The target is a lysozyme inhibitor LprI-like N-terminal domain-containing protein from Acinetobacter.

Target sequence: MYLKYWALGLVLALPIQAQAMGYSTDYISCMNAAGTHSASLANCMQSEFSKQDDRLKSLFKQTLDLYSDKEKKAQKKYQKQWLKQRSQQCDKAQKSVSDDYKMKYYNCALKQTVNRANSLEKLTYRL

Starting nanobody, numbered sequentially along the chain: DVQLQASGGGSVQAGGSLRLSCVASQNISSFYAMGWYRQVPGSQRERVALIARRRIIYAGSVEGRFTISRDNAKNSIYLQMNNLKPEDSAVYYCRADSRDTYWGQGTQVTVSS

Predicted complex (target, then binder):
């Protein structure tokens, strides 16, 4: 069978592979090696969050270049509000201390940041 | 390393036309945008026209008079400048945007009364 498994969203669509769009290969390897160890998972997520936050900043700058000066003001306001909401929502996601808190915070922040960066990347193809 | 070669500048009387060209050293489909910027001495570069994958943006001062276009086969963008005014006199720069930003060397446009 020579069908493109890519296009079909294949049979064994693992949750991690379904959410792998935009994540680095280093993150995937780090998470696999960490297994269920909360401190190791938190370190993987924190490291990837740093990379994805830099990616988000870069993509936001790129998308601003595709707007008129009038449109840029609204886009900057929306991005500022989005960053505030990410911080507020991810702070609410943690109720634990130590490694569980760190893991829950960075899991929330990383997921939201990757999703936003992916959306901005798609936008550069639609503008 | 990306190189952008801008040409087509010159001197023209007010009301005249010029066509600028910018040839890229690489396939321009890899850029999310290309554009034309202009600068007079003592001022910052200002965006004149931008061409993205699906939209085109002009500065208000040139809308209706200038037209940006793209030819992927020639790895080029163009700026058709009609009804030129003395205020359009500047050095015109081609720009291409990907992960990095690339600039051409510039071409002088001089519009006399």

All structures and effects on binding described here are computed predictions rather than measurements.

## Variant 1: position 53

Were the binder to take on glutamine in place of Arg53, the predicted result would be a loss of binding. This CDR2 arginine lies against the target's Tyr125 and hydrogen-bonds to the backbone of Thr124 and Leu127. The variant has no reliable pose, perhaps because glutamine lacks arginine's reach and charge, and the starting design remains the baseline.

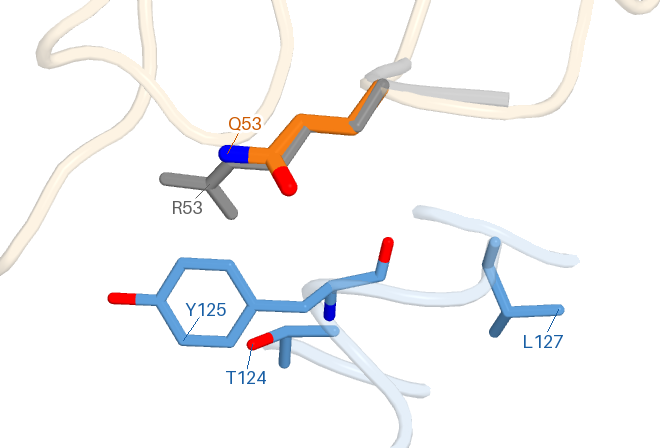
Glutamine (orange) in place of Arg53 (gray), overlaid on the earlier pose, with target Thr124, Tyr125 and Leu127 (blue). In every panel, a dashed line is a polar contact in that particular model; some don't hold up in repeat predictions, and the text doesn't count them.

## Variant 2: position 54

With serine in place of Arg54, the nanobody is predicted to be a weaker binder. Arg54 rests against the target's Arg126 while its backbone pairs with that of Leu127. Serine could in principle keep the backbone bond, so the variant's uncertain placement suggests that the long side chain also matters.

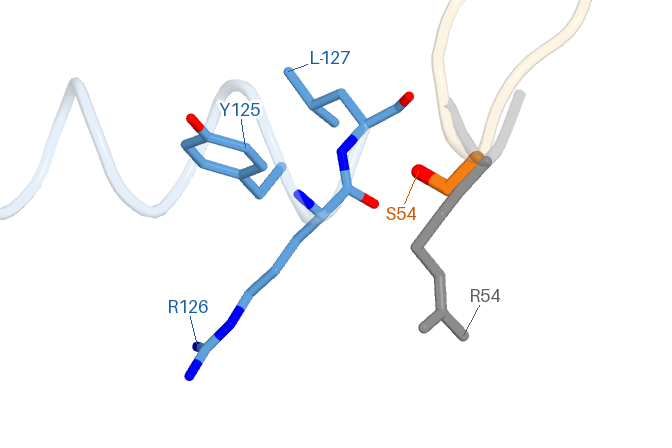
Serine in place of Arg54, overlaid beside target Tyr125, Arg126 and Leu127.

## Variant 3: position 53

Benchmarked against the baseline, valine in place of Arg53 ranks lower for predicted binding. No dependable pose emerges. Valine cannot offer a side-chain hydrogen bond to the target's Thr124, and like glutamine it is shorter than arginine and uncharged, which may explain both results.

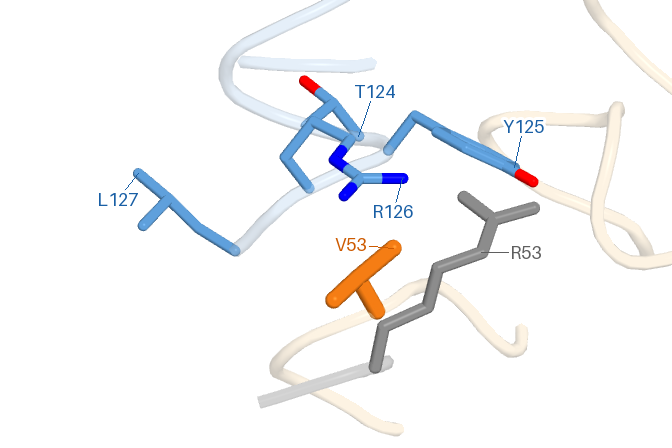
Valine in place of Arg53, with target residues Thr124 to Leu127.

## Variant 4: position 55

Introducing valine in place of Arg55 would be expected to weaken binding. This CDR2 arginine forms a salt bridge with the target's Glu71, hydrogen-bonds to the backbone of Leu66 and Leu127, and lies against the latter. A short hydrocarbon cannot replace the side chain's polar interactions, plausibly why the modelled complex becomes uncertain.

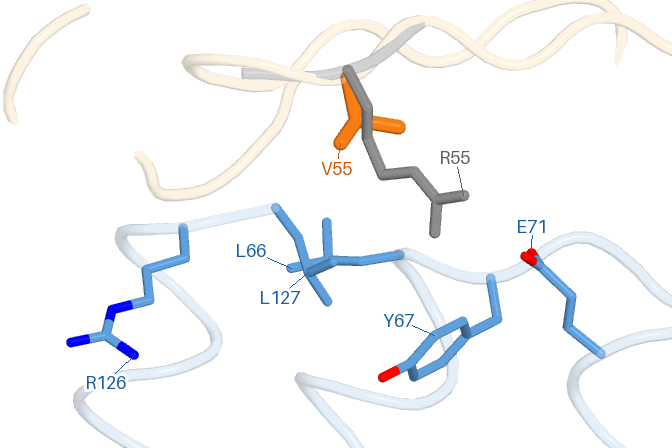
Valine in place of Arg55, overlaid beside target Leu66, Glu71 and Leu127.

## Variant 5: position 99

The variant with glycine in place of Arg99 is modelled as a weaker binder. Arg99, in CDR3, only grazes the target's Gln62, so its contacts do not explain why the pose becomes unreliable. Glycine may make the loop too flexible.

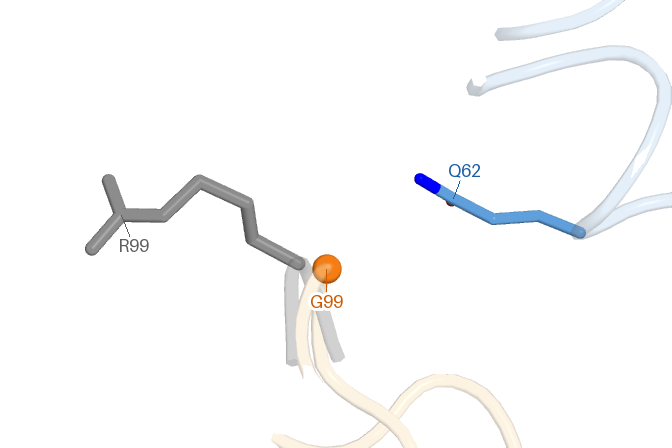
Glycine in place of Arg99, overlaid beside target Gln62.

## Variant 6: position 29

Compared with the baseline, leucine in place of Ser29 ranks higher for predicted binding. Neither residue at this CDR1 position touches the target consistently, so the effect is probably indirect. Elsewhere, binder Tyr32 gains contact with target Tyr125, and binder Asp97 no longer sits near the like charge of target Asp65, although binder Arg54 loses its packing against target Arg126. Leu29 joins the baseline.

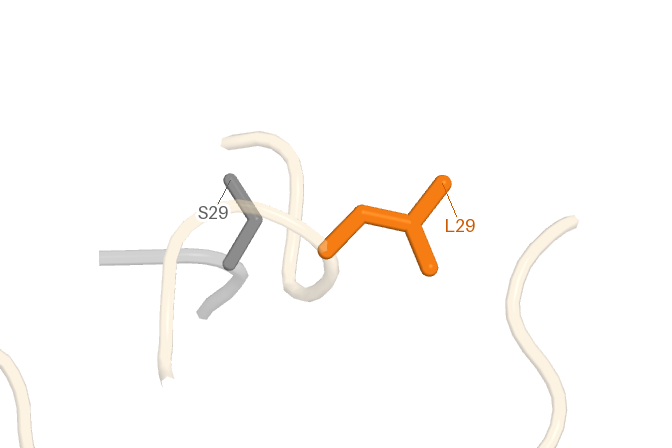
Leucine in place of Ser29, with no target residue near enough to draw.

## Variant 7: position 50

Were the binder to carry phenylalanine in place of Leu50, predicted binding would decline. Leu50, in CDR2, makes a hydrophobic contact with the target's Leu66. The variant cannot be placed with confidence, and the larger, rigid ring may fit these surroundings less well.

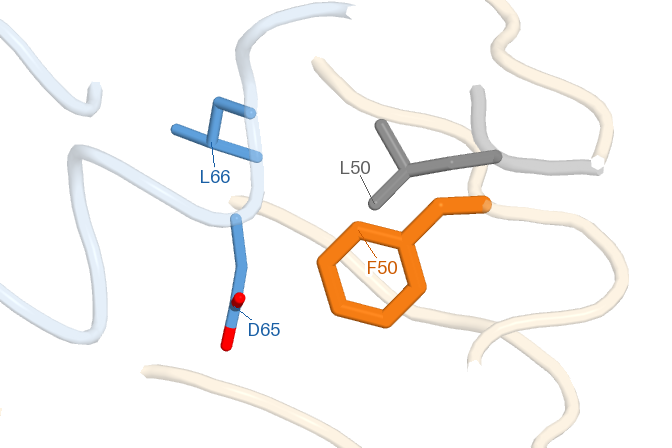
Phenylalanine in place of Leu50, with target Asp65 and Leu66.

## Variant 8: position 52

With tyrosine in place of Ala52, the nanobody is predicted to be a far weaker binder. The small CDR2 alanine just reaches the target's Leu66 and Leu127. Such light contact need not imply spare room: tyrosine yields no credible pose, probably because it crowds the loop or the target.

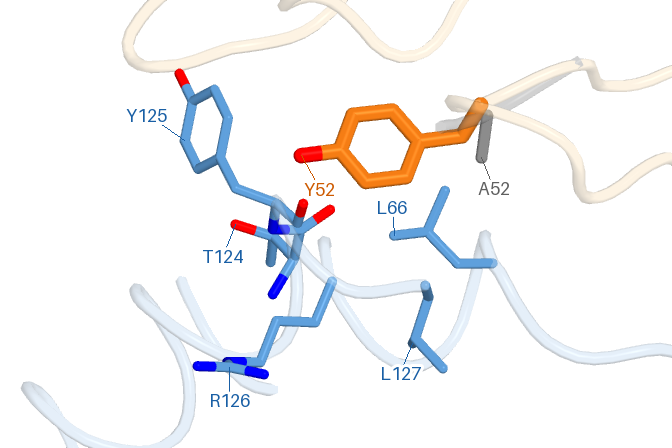
Tyrosine in place of Ala52, overlaid beside target Leu66 and Thr124 to Leu127.

## Variant 9: position 32

Set against the baseline, phenylalanine in place of Tyr32 ranks higher for computed binding. The CDR1 tyrosine hydrogen-bonds to the target's Gln62 and touches Leu66, Thr124 and Tyr125, whereas phenylalanine lies against Gln62, Leu66 and Thr124. Binder Tyr37 and Arg53 gain hydrogen bonds to target Asp65 and the Thr124 backbone, respectively, and binder Arg54 again meets target Arg126. Removing the hydroxyl seems to let the wider interface settle, and Phe32 is carried forward.

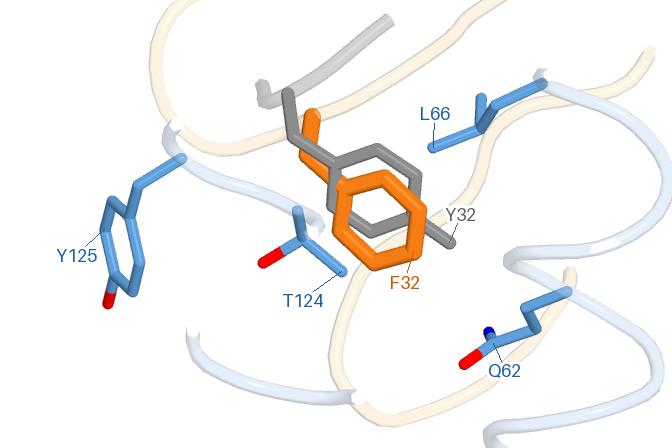
Phenylalanine in place of Tyr32, with target Gln62, Leu66, Thr124 and Tyr125.

## Variant 10: position 50

Were this new baseline to take on phenylalanine in place of Leu50, predicted binding would be essentially unchanged. Both side chains rest against the target's Asp65 and Leu66. Binder Arg95 and Asp97 add packing against target Asp65 and Gln62, respectively, without evident benefit, so Leu50 stays.

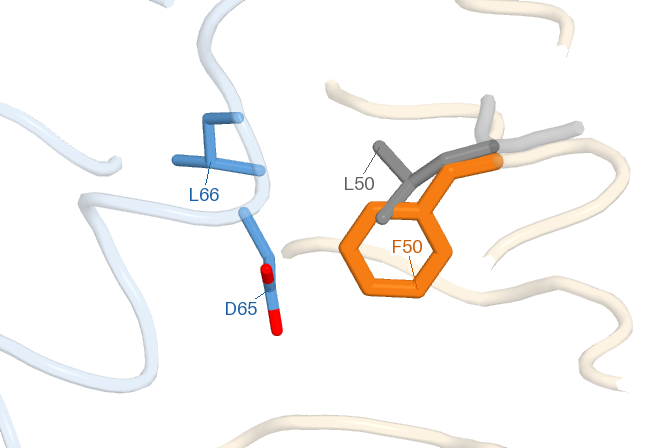
Phenylalanine in place of Leu50, beside target Asp65 and Leu66.

## Variant 11: position 101

The variant with serine in place of Thr101 is computed to be a far weaker binder. Thr101, in CDR3, hydrogen-bonds to the target's Gln62. Serine keeps the hydroxyl yet gives no reliable pose, suggesting that threonine's methyl group helps to orient the bond or shape the loop.

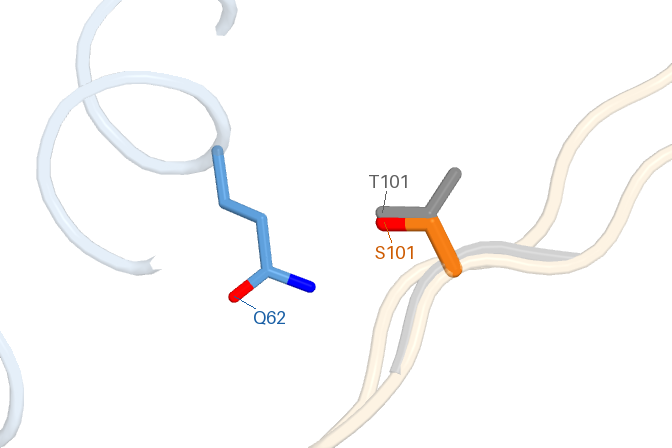
Serine in place of Thr101, overlaid beside target Gln62.

## Variant 12: position 52

Benchmarked against the baseline, glycine in place of Ala52 ranks higher for predicted binding. Like alanine, glycine only brushes the target's Leu66 and Leu127. Around it, binder Ala33 now meets target Leu66, binder Asp97 meets target Gln62, and binder Arg53 adds a hydrogen bond to target Thr124. Together with the tyrosine result, this suggests that minimal bulk here allows a closer fit. Gly52 is retained.

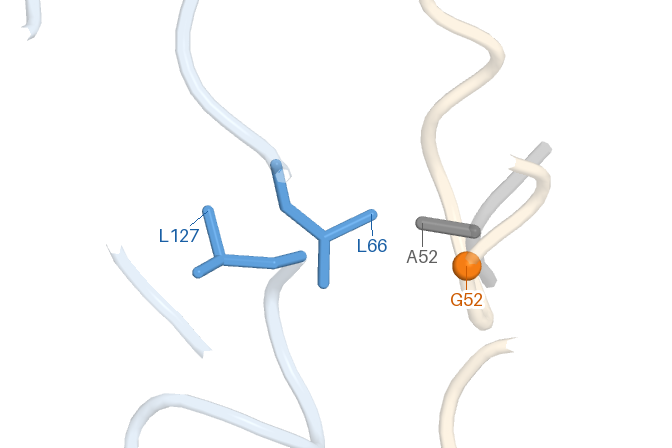
Glycine in place of Ala52, with target Leu66 and Leu127.

## Variant 13: position 50

With Gly52 present, phenylalanine in place of Leu50 would bring a large predicted loss of binding. Leucine still lies against the target's Asp65 and Leu66, but the variant has no dependable pose. The same mutation has thus been harmful, neutral and severely harmful on different baselines, so room for the ring probably depends on its neighbours.

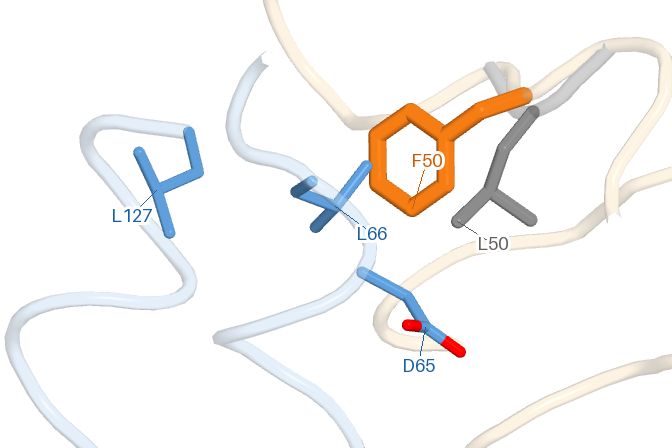
Phenylalanine in place of Leu50, overlaid beside target Asp65, Leu66 and Leu127.

## Variant 14: position 54

With tyrosine in place of Arg54, the nanobody is expected to be a much weaker binder. Arginine's contacts with the target's Arg126 and Leu127 give way to an uncertain placement. Since neither small serine nor bulky tyrosine substitutes, a flexible, positively charged side chain may matter more than size.

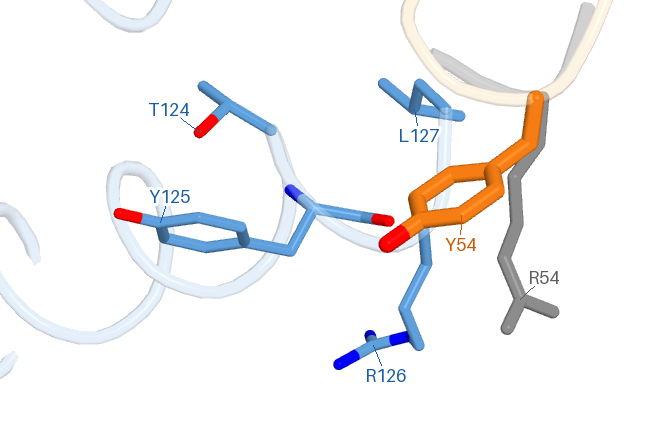
Tyrosine in place of Arg54, overlaid beside target residues Thr124 to Leu127.

## Variant 15: position 55

Relative to the baseline, phenylalanine in place of Arg55 ranks far lower for modelled binding. The interactions with the target's Leu66, Glu71 and Leu127 disappear, and the nanobody adopts a different pose with the ring against target Ser58. Arginine's polar bonds therefore appear to help set the binder's orientation.

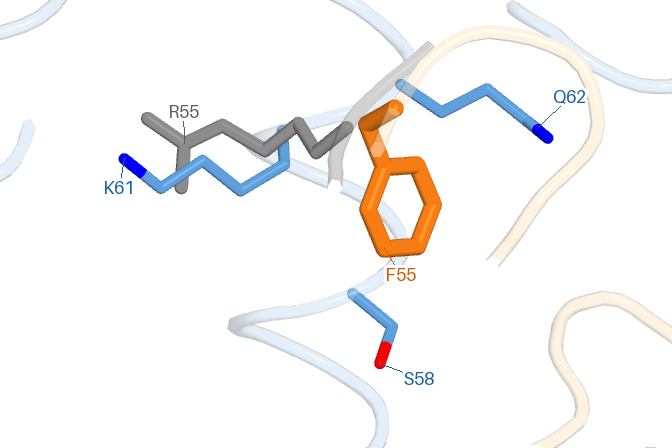
Phenylalanine in place of Arg55, with the earlier binder superimposed, beside target Ser58, Lys61 and Gln62.

## Variant 16: position 101

Were the Gly52 baseline to take on serine in place of Thr101, predicted binding would again fall sharply. Threonine still hydrogen-bonds to the target's Gln62, and serine again leaves the complex poorly defined. The contacts gained with Gly52 apparently cannot compensate for the missing methyl group.

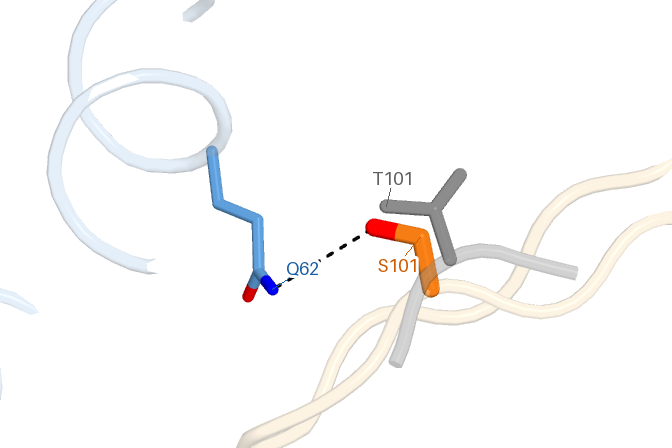
Serine in place of Thr101, with target Gln62.

## Variant 17: position 55

The variant with glycine in place of Arg55 is predicted to be a far weaker binder. Glycine has no side chain to pair with the target's Glu71 or cover Leu127, and no convincing pose results. Because valine and phenylalanine also lose ground, the likely common cause is the absence of arginine's charge and hydrogen bonds.

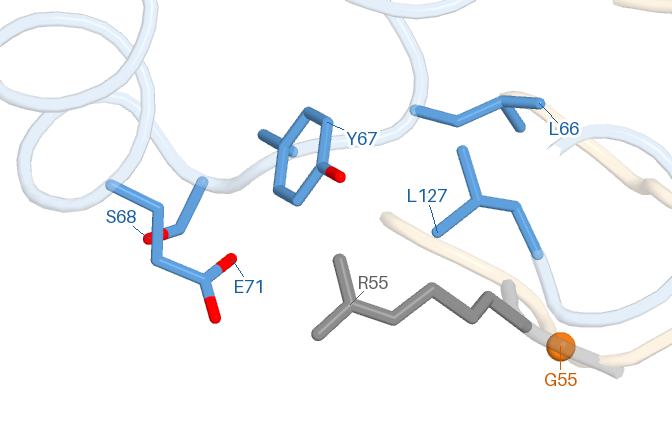
Glycine in place of Arg55, overlaid beside target Leu66, Glu71 and Leu127.

## Variant 18: position 95

Compared with the baseline, valine in place of Arg95 ranks far lower for predicted binding. Arg95, in CDR3, forms a salt bridge with the target's Asp65. Valine cannot supply that charge pairing, which may be why the variant lacks a reliable pose.

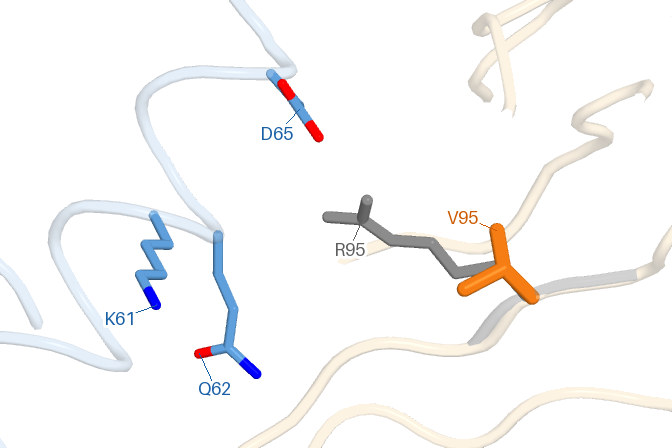
Valine in place of Arg95, overlaid beside target Lys61, Gln62 and Asp65.

## The resulting design

The best design carries Leu29, Phe32 and Gly52. It ranks far above the starting nanobody for predicted binding, and its interface is modelled with moderate confidence.

Final sequence: DVQLQASGGGSVQAGGSLRLSCVASQNILSFFAMGWYRQVPGSQRERVALIGRRRIIYAGSVEGRFTISRDNAKNSIYLQMNNLKPEDSAVYYCRADSRDTYWGQGTQVTVSS

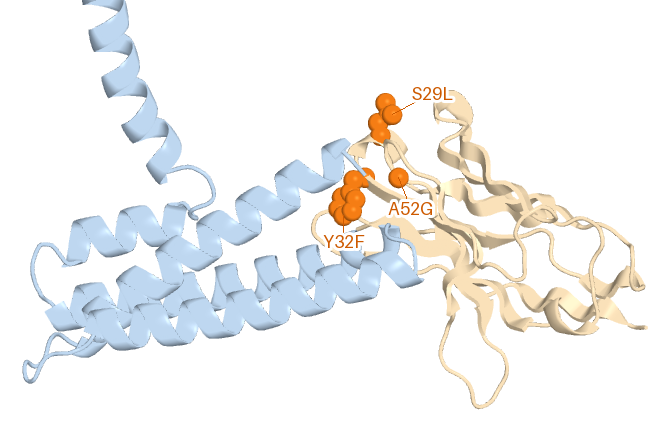
The final complex, with the target pale blue, the binder pale orange and the mutated side chains as orange spheres.

The predictions favor a binder that surrounds the target's Leu66 with closely fitting nonpolar residues: phenylalanine rather than tyrosine at 32, leucine at 50 and glycine at 52, supported by Ala33 and Ile57. Leucine at 29 appears to help indirectly.

Around this patch, they favor arginines at binder positions 53 to 55, running along the target's Thr124 to Leu127, with salt bridges from Arg55 to target Glu71 and from Arg95 to target Asp65. Threonine is preferred at 101, facing target Gln62. The framework's Tyr37 and Arg47 add polar contacts with target Asp65 and Asp69, respectively, although neither is tested by mutation.

The predictions argue against replacing the arginines at 53, 54, 55 or 95 with uncharged residues, and against tyrosine at 52, phenylalanine at 50, glycine at 99 and even the conservative serine at 101.